Designing a nanobody against a putative pterin-4-alpha-carbinolamine dehydratase

The target is a putative pterin-4-alpha-carbinolamine dehydratase, or possibly one domain of it, and the binder is a nanobody of 118 residues.

The target sequence: MSHKLTGSARETALAGLPGWTDVPGRNAMTKSFKFADFNAAFGFMTRVALAAEKANHHPEWFNVYNRVEVILSTHDSGGVTDKDIALAQFMESVSGG

The starting nanobody: QVQLVESGGGLVQPGGSLRLSCVASGFDSYSHVNNWFRQAPGKEREFVAGVLVLMRKTYYADSVKGRFTVSRDDAKNTVYLQMNSLKPEDTGVYYCKRYNEDLDRFLWGQGTQVTVSS

Here is the predicted structure of the unmutated complex.
Amino acid sequence: MSHKLTGSARETALAGLPGWTDVPGRNAMTKSFKFADFNAAFGFMTRVALAAEKANHHPEWFNVYNRVEVILSTHDSGGVTDKDIALAQFMESVSGG
Amino acid sequence: QVQLVESGGGLVQPGGSLRLSCVASGFDSYSHVNNWFRQAPGKEREFVAGVLVLMRKTYYADSVKGRFTVSRDDAKNTVYLQMNSLKPEDTGVYYCKRYNEDLDRFLWGQGTQVTVSS
Repeated sequence: MSHKLTGSARETALAGLPGWTDVPGRNAMTKSFKFADFNAAFGFMTRVALAAEKANHHPEWFNVYNRVEVILSTHDSGGVTDKDIALAQFMESVSGG
Repeated sequence: QVQLVESGGGLVQPGGSLRLSCVASGFDSYSHVNNWFRQAPGKEREFVAGVLVLMRKTYYADSVKGRFTVSRDDAKNTVYLQMNSLKPEDTGVYYCKRYNEDLDRFLWGQGTQVTVSS
């Protein structure tokens, strides 16, 4: 169902997501988020988890205290798809408070 | 002040080794992505190696796999690039690029010259 983004479509999508970058050697995108404290970081993860479950599309992520490091990719498509872009956009919308 | 400073470049013979350092000021020691790039004369800047800090995942350009190793010293907020079995095609200015979460942007160092020549 989801199609891998390539070429200019991929570049355009990433240009709209400051702080996200490619993971060379994997067709994936990554960003780290920093929060004031653990409560803020966990609240972010909780809001994202609800959106991810509703979309049936989940991040690879890692949390230490006030930081959340995220990798997005669509395994079935072998790379970054519009599902990854949509989830990244949601993460950005809730990361600022 | 917020900055990245590369060092360790120099002139080396083919087959030789160099270790580059990138010292970060104004960055949290847990900042996200640490990347090395290089630029040969007349060419575009190209990715060399990088590390995802929290996950401790490293990644390399195909042209340097098995020869270059990226590592970190968190106490010194420093990233290293160990370059072995150097070839003339590795010649260029090497830059480090690192994400600053407080500024929400990537920053570049000024670069260090590596020359591999017989």

The site combines a strand surface, made of target T30 to S32, E60 to V64, R67, E69 and I71, with a loop stretch from G19 to R26. At the start, the binder's CDR2 lies mainly against the strands, with CDR1 and CDR3 alongside. Numbering runs sequentially along each chain and follows no antibody scheme.

All structures and binding outcomes here are computed, not measured. Each candidate carries mutations in the binder and is compared with the incumbent, the best design so far.

1. Would L54->A/Y59->R/Y99->D strengthen the binder's grip on the target? No, the predicted grip is far weaker. In the starting design, CDR2's L54 rests against target F62, V64, R67 and E69, its neighbour Y59 meets target P24, and CDR3's Y99 covers target G19. The candidate cannot be placed reliably on the target. Shrinking a leucine and trading aromatic rings for charges plausibly removes too much nonpolar surface, though no single mutation can be blamed.

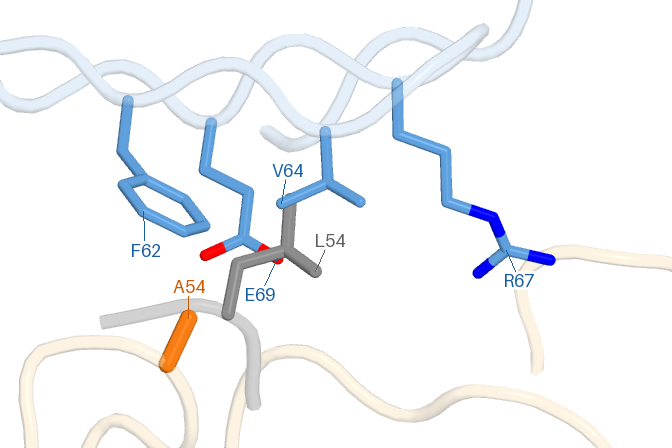
L54->A near target F62, V64, R67 and E69, with the old side chain gray, the new one orange and target residues blue. Dashes in these pictures mark polar contacts in a single prediction; the text counts only contacts that most of the models share.

2. Does the L54->I variant bind more tightly than the incumbent? No, it is predicted to bind less tightly. Again the model finds no dependable placement. Besides fitting against target F62 and V64, leucine makes a backbone hydrogen bond to target E69. Isoleucine is just as large and greasy but branches closer to the backbone, which suggests that shape matters here.

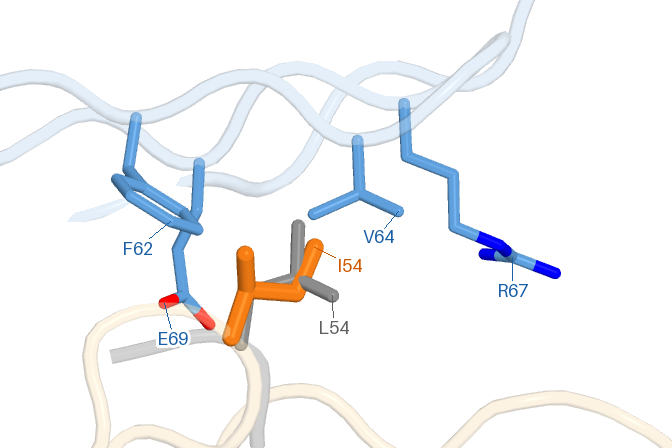
L54->I near target F62, V64, R67 and E69.

3. Does V53->H undermine what the incumbent already does well? No, it builds on it, with a large predicted gain, and becomes the incumbent. This CDR2 position gives up its backbone hydrogen bond to target E69 and now only grazes that residue. Meanwhile, Y30 in CDR1 settles against target S32 and forms hydrogen bonds to S32 and E69, while binder D28, Y99 and E101 lose some contact. The benefit seems indirect, perhaps arising from how the binder's loops sit together.

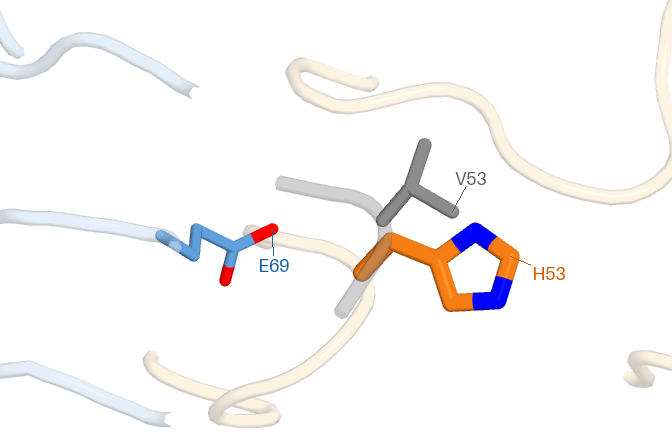
V53->H beside target E69.

4. What is the expected outcome of Y30->A/V33->L/E101->D? Probably diminished binding. Alanine loses the tyrosine's hydrogen bonds to target S32 and E69 and hardly reaches R67. L33, also in CDR1, touches the target only lightly, as valine did. In CDR3, D101 gains a salt bridge to target R67, and binder H32 gains a hydrogen bond to E69, but these evidently do not compensate. Losing the tyrosine is a plausible cause, although it is not isolated here.

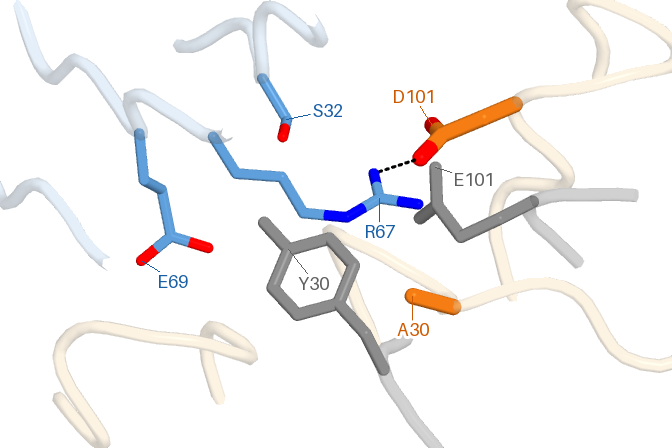
Y30->A and E101->D with target S32, R67 and E69.

5. Would H53->V/R105->E tighten the hold on the target? No, the modelled hold is much weaker. Valine recovers its backbone hydrogen bond to target E69, but binder Y30 loses its hydrogen bonds to S32 and E69. Position 105 in CDR3 has no lasting target contact with either charge. The result mirrors candidate 3 and points toward the return of valine, though the charge reversal may contribute.

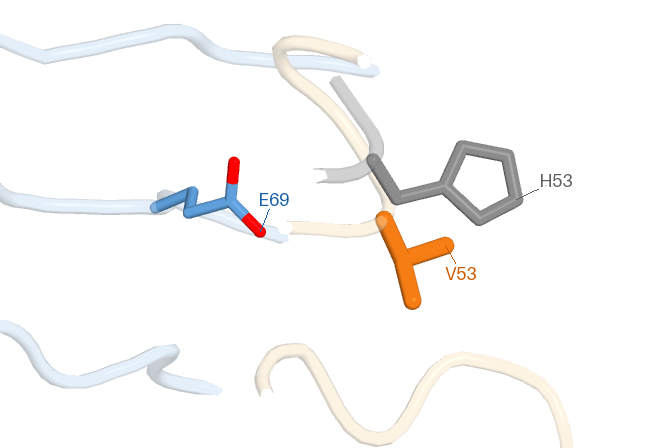
H53->V beside target E69.

6. Does the N35->L/Y59->V variant bind more tightly than the incumbent? No, far less tightly, according to the prediction. In the incumbent, N35 in CDR1 skims target P24, and Y59 spreads across V23, P24 and R26. The candidate has no trustworthy bound arrangement. Valine may be too short to cover that loop, or leucine may crowd it, and this pairing cannot tell us which.

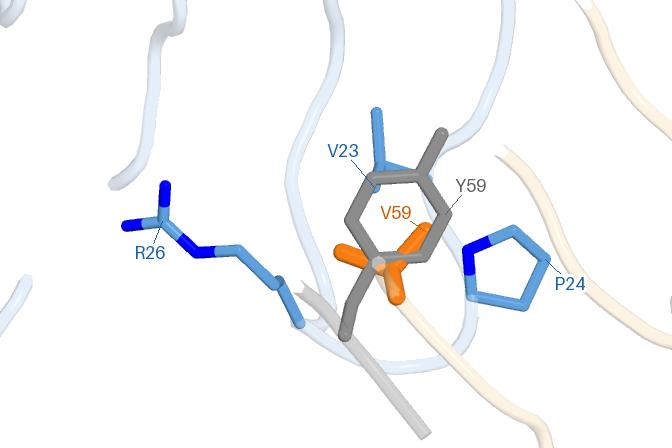
Y59->V near target V23, P24 and R26.

7. Does E101->P erode what the incumbent does well? Yes, predicted binding falls. The glutamate has only a slight contact with target R67, and proline keeps none that lasts, although binder F106 gains contact with target T21. So small a change in contacts explains little. Proline may constrain CDR3 unfavorably, or the negative charge near R67 may be missed.

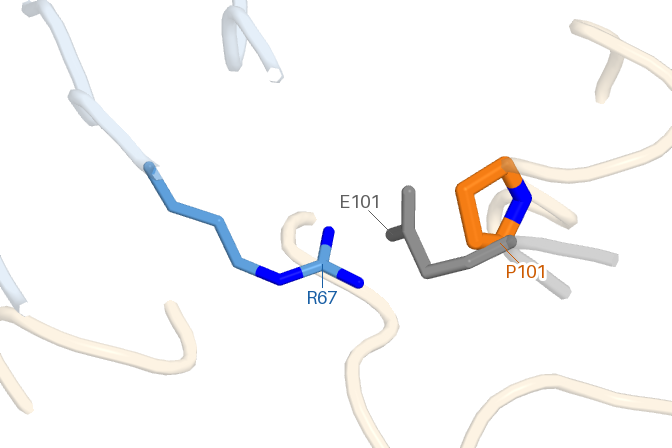
E101->P near target R67.

8. What should we expect from L52->Y/M55->H? Probably greatly diminished binding. In CDR2, L52 lies against target T30 and I71, while M55 reaches W61, F62, E69, V70 and I71 and makes a backbone hydrogen bond to E69. In the candidate the binder shifts: Y52 meets target P24 instead, H55 has no stable contact, and binder Y30 leaves target S32. More polar rings may suit this largely nonpolar patch poorly, but their effects cannot be separated.

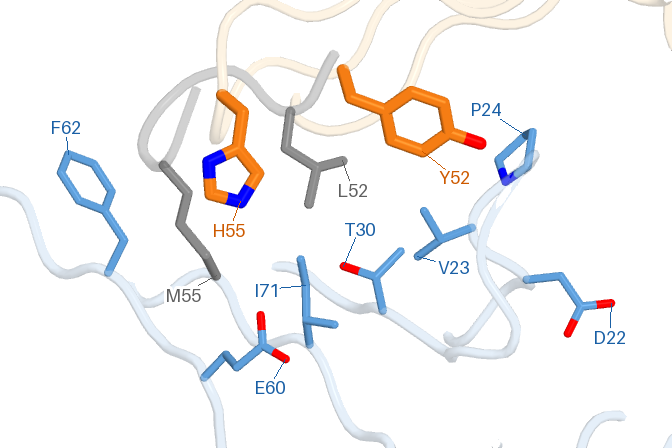
L52->Y and M55->H with target D22, V23, P24, T30, E60, F62 and I71.

9. Would M55->F strengthen the grip? No, it is predicted to weaken it. Phenylalanine keeps methionine's partners, including the backbone hydrogen bond to target E69, and adds E60, while binder K57 loses touch with target I71. The contacts offer no clear explanation. Since the histidine candidate also fares badly, a flexible chain may fit here better than a rigid ring.

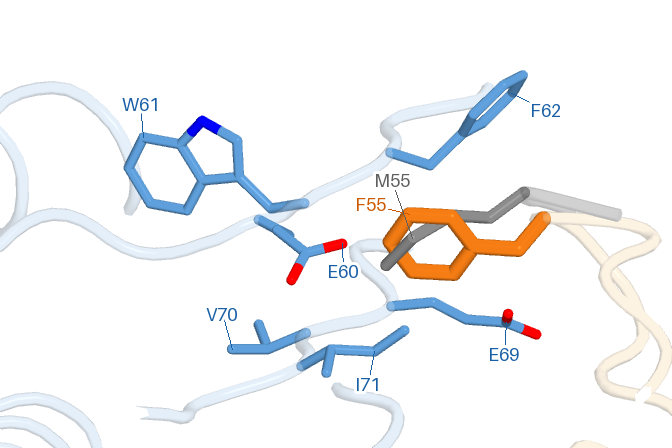
M55->F against target E60, W61, F62, E69, V70 and I71.

10. Does the Y30->F variant hold the target more tightly than the incumbent? No, less tightly in the model. This mutation removes only a hydroxyl group. The ring still leans on target R67, but the hydrogen bonds to S32 and E69 disappear, along with the contact against S32. Binder Y59 also slips off target P24. The hydroxyl appears to earn its place in this incumbent.

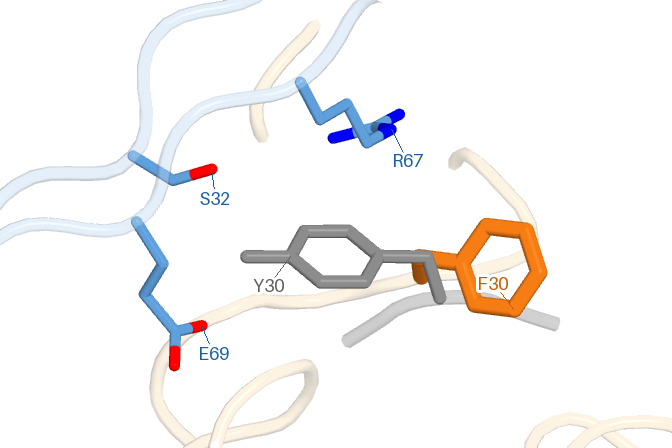
Y30->F with target S32, R67 and E69.

11. Does Y30->D undercut the incumbent's strengths? Yes, the computed binding is weaker. Aspartate forms a salt bridge with target R67 but gives up the tyrosine's contacts with S32 and E69, and binder K57 and Y59 also lose some contact. Taken with alanine and phenylalanine, this suggests that the position benefits from a long ring with a polar tip, which a complementary charge does not replace.

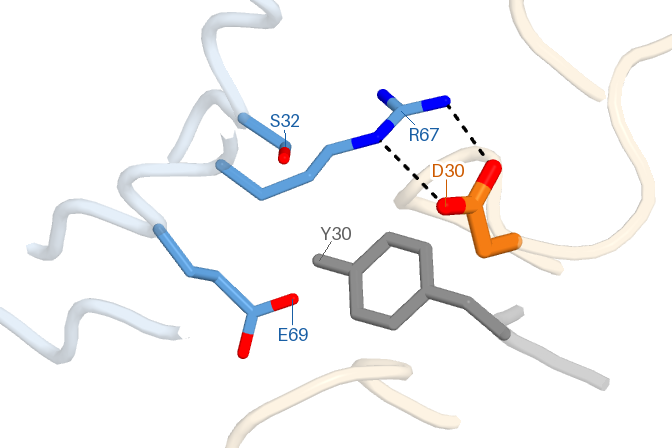
Y30->D with target S32, R67 and E69.

12. What is the likely outcome of V33->N? Probably much poorer binding. Both side chains merely brush target T21 and T30, so direct contacts do not account for the drop. Elsewhere, binder Y30 loses its hydrogen bonds to target S32 and E69, despite a new salt bridge from binder D28 to target K34. Valine may help hold CDR1 in shape, which would also fit the setback in the candidate carrying leucine here.

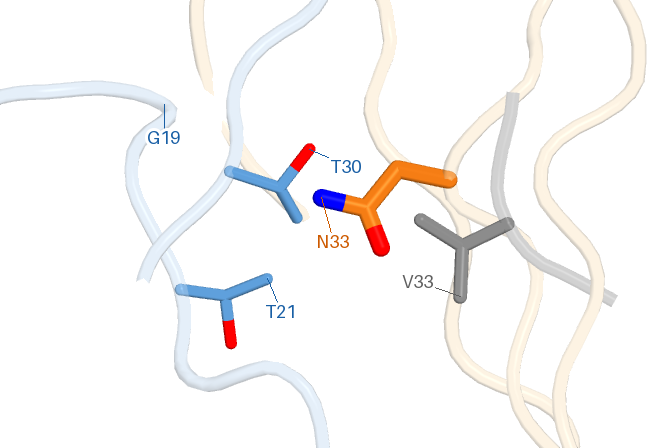
V33->N near target G19, T21 and T30.

13. Would D28->T/N35->S give the binder a firmer grip? Yes, the predicted grip is stronger, and this candidate becomes the incumbent. At CDR1 position 28, a faint contact with target R67 disappears, while S35 skims target P24 much as asparagine did. The gains lie elsewhere: binder V33 now rests on P24 and F106 on target T21, though K57 leaves target I71. A smaller residue at 35 may let the target loop nestle closer, but neither mutation is tested alone.

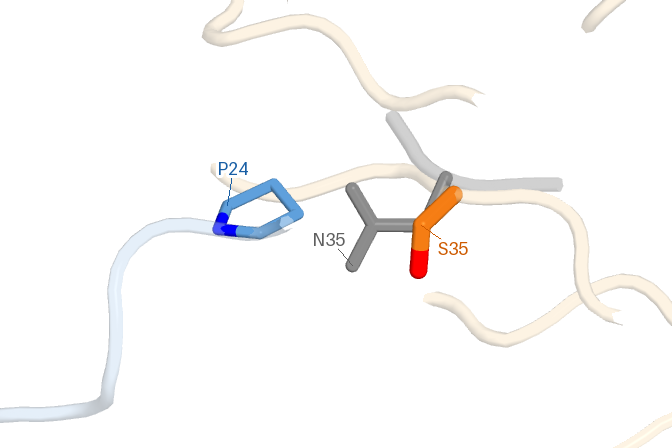
N35->S beside target P24.

14. Does the Y59->K variant bind more tightly than the incumbent? No, it is expected to bind far less tightly. Tyrosine lies against target V23 and R26, and with lysine the model cannot settle on a binding position. Lysine removes the flat ring and introduces a positive charge near R26. The candidates with arginine or valine here also lack a reliable placement, so loss of the ring is the likelier common cause.

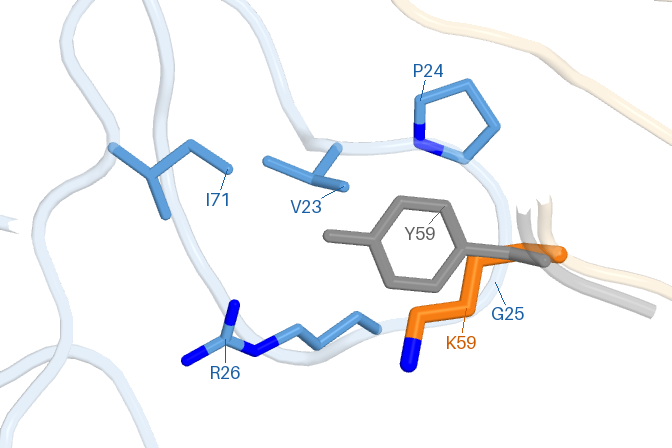
Y59->K near target V23, P24, G25, R26 and I71.

15. Does H32->Y/K57->N/E101->W undermine the incumbent's interface? Yes, the predicted loss is large. In the incumbent, CDR1's H32 sits against target K31 and S32, CDR2's K57 forms a salt bridge with target E60 despite the like charge of nearby R26, and E101 pairs with target R67. No credible complex emerges for the candidate. Removing those charges or adding bulky rings could each be responsible.

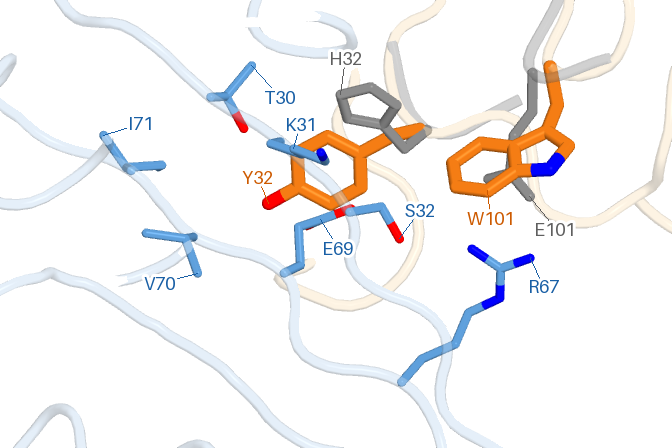
H32->Y and E101->W laid onto the earlier design's pose, with target T30, K31, S32, R67, E69, V70 and I71.

16. What outcome is expected from H53->T/Y99->W/D104->N? Probably improved binding, and this candidate takes over as the incumbent. Threonine, like histidine, only grazes target E69. In CDR3, W99 keeps the tyrosine's contact with target T21 and extends to G19, while N104 lightly touches P18 as well as G19. The broader ring may cover the loop better, but the credit belongs to the mutations as a group.

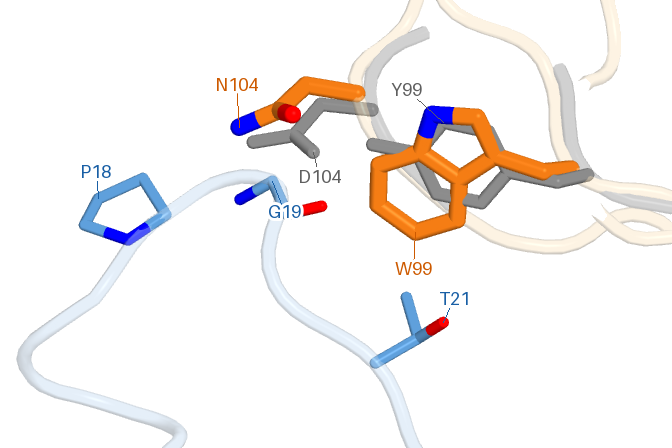
Y99->W and D104->N with target P18, G19 and T21.

17. Would L52->F strengthen the hold on the target? Yes, the prediction is a stronger hold, making this the incumbent. Leucine at this stage rests only on target I71, whereas phenylalanine spans V23, T30, E69 and I71, linking loop and strands. Binder H32 gains a hydrogen bond to T30 and contact with E69, though W99 lets go of target G19. The ring probably fills spare room. Tyrosine's poor showing here came alongside M55->H, so it need not count against aromatic residues.

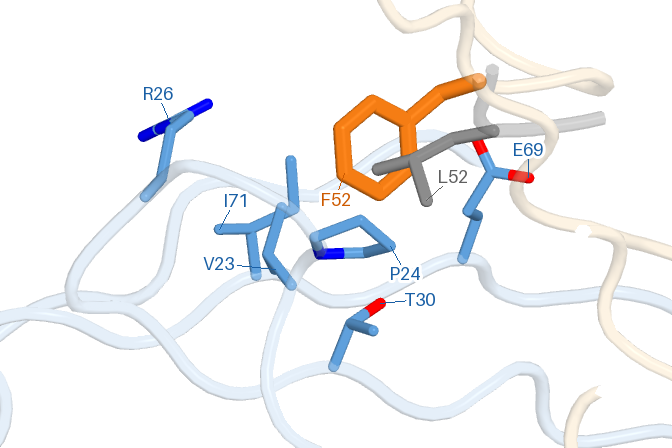
L52->F with target V23, P24, R26, T30, E69 and I71.

The best design overall is candidate 17, which differs from the start by D28->T/N35->S/L52->F/V53->T/Y99->W/D104->N. It is predicted to bind far better than the starting nanobody, and its interface is modelled with confidence.

Its sequence: QVQLVESGGGLVQPGGSLRLSCVASGFTSYSHVNSWFRQAPGKEREFVAGVFTLMRKTYYADSVKGRFTVSRDDAKNTVYLQMNSLKPEDTGVYYCKRWNEDLNRFLWGQGTQVTVSS

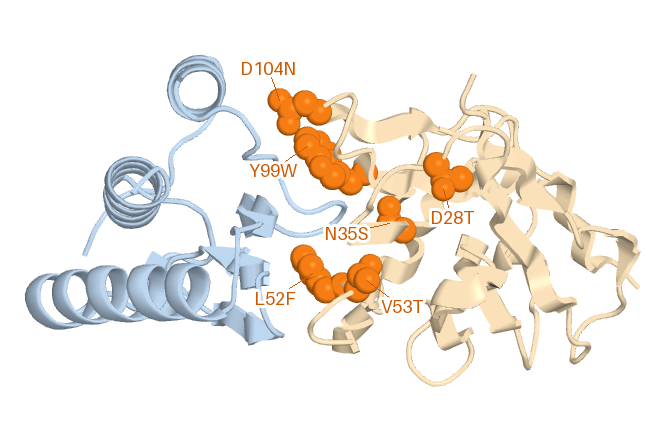
The final complex, with the target pale blue, the binder pale orange and side chains that differ from the start as orange spheres.

So what does this target want from a binder? On the strands, the predictions favor a closely fitted, nonpolar CDR2: phenylalanine at 52 over target T30 and I71, leucine at 54 against F62 and V64, and methionine at 55 against W61 and I71. The backbones of 54 and 55 both hydrogen-bond to target E69. At binder position 53, histidine or threonine appears in the favored designs, although neither makes much contact.

Around the target's V23 and P24, the predictions favor tyrosine at binder position 59, valine at 33 and, more tentatively, a small serine at 35, with framework F37 and F47 also against P24. Binder W99 and F106 cover target T21. Binder H32 lies along target T30 to S32, and salt bridges join binder K57 to target E60 and binder E101 to target R67. Tyrosine is preferred at binder position 30, though in the final model it rests on R67 without its earlier hydrogen bonds.

The predictions disfavor isoleucine at 54, rings at 55, asparagine at 33, proline at 101 and loss of the tyrosine at 30 or 59. They also caution against trading a well-fitted side chain for a new salt bridge, or assuming that a residue with little target contact is free to change.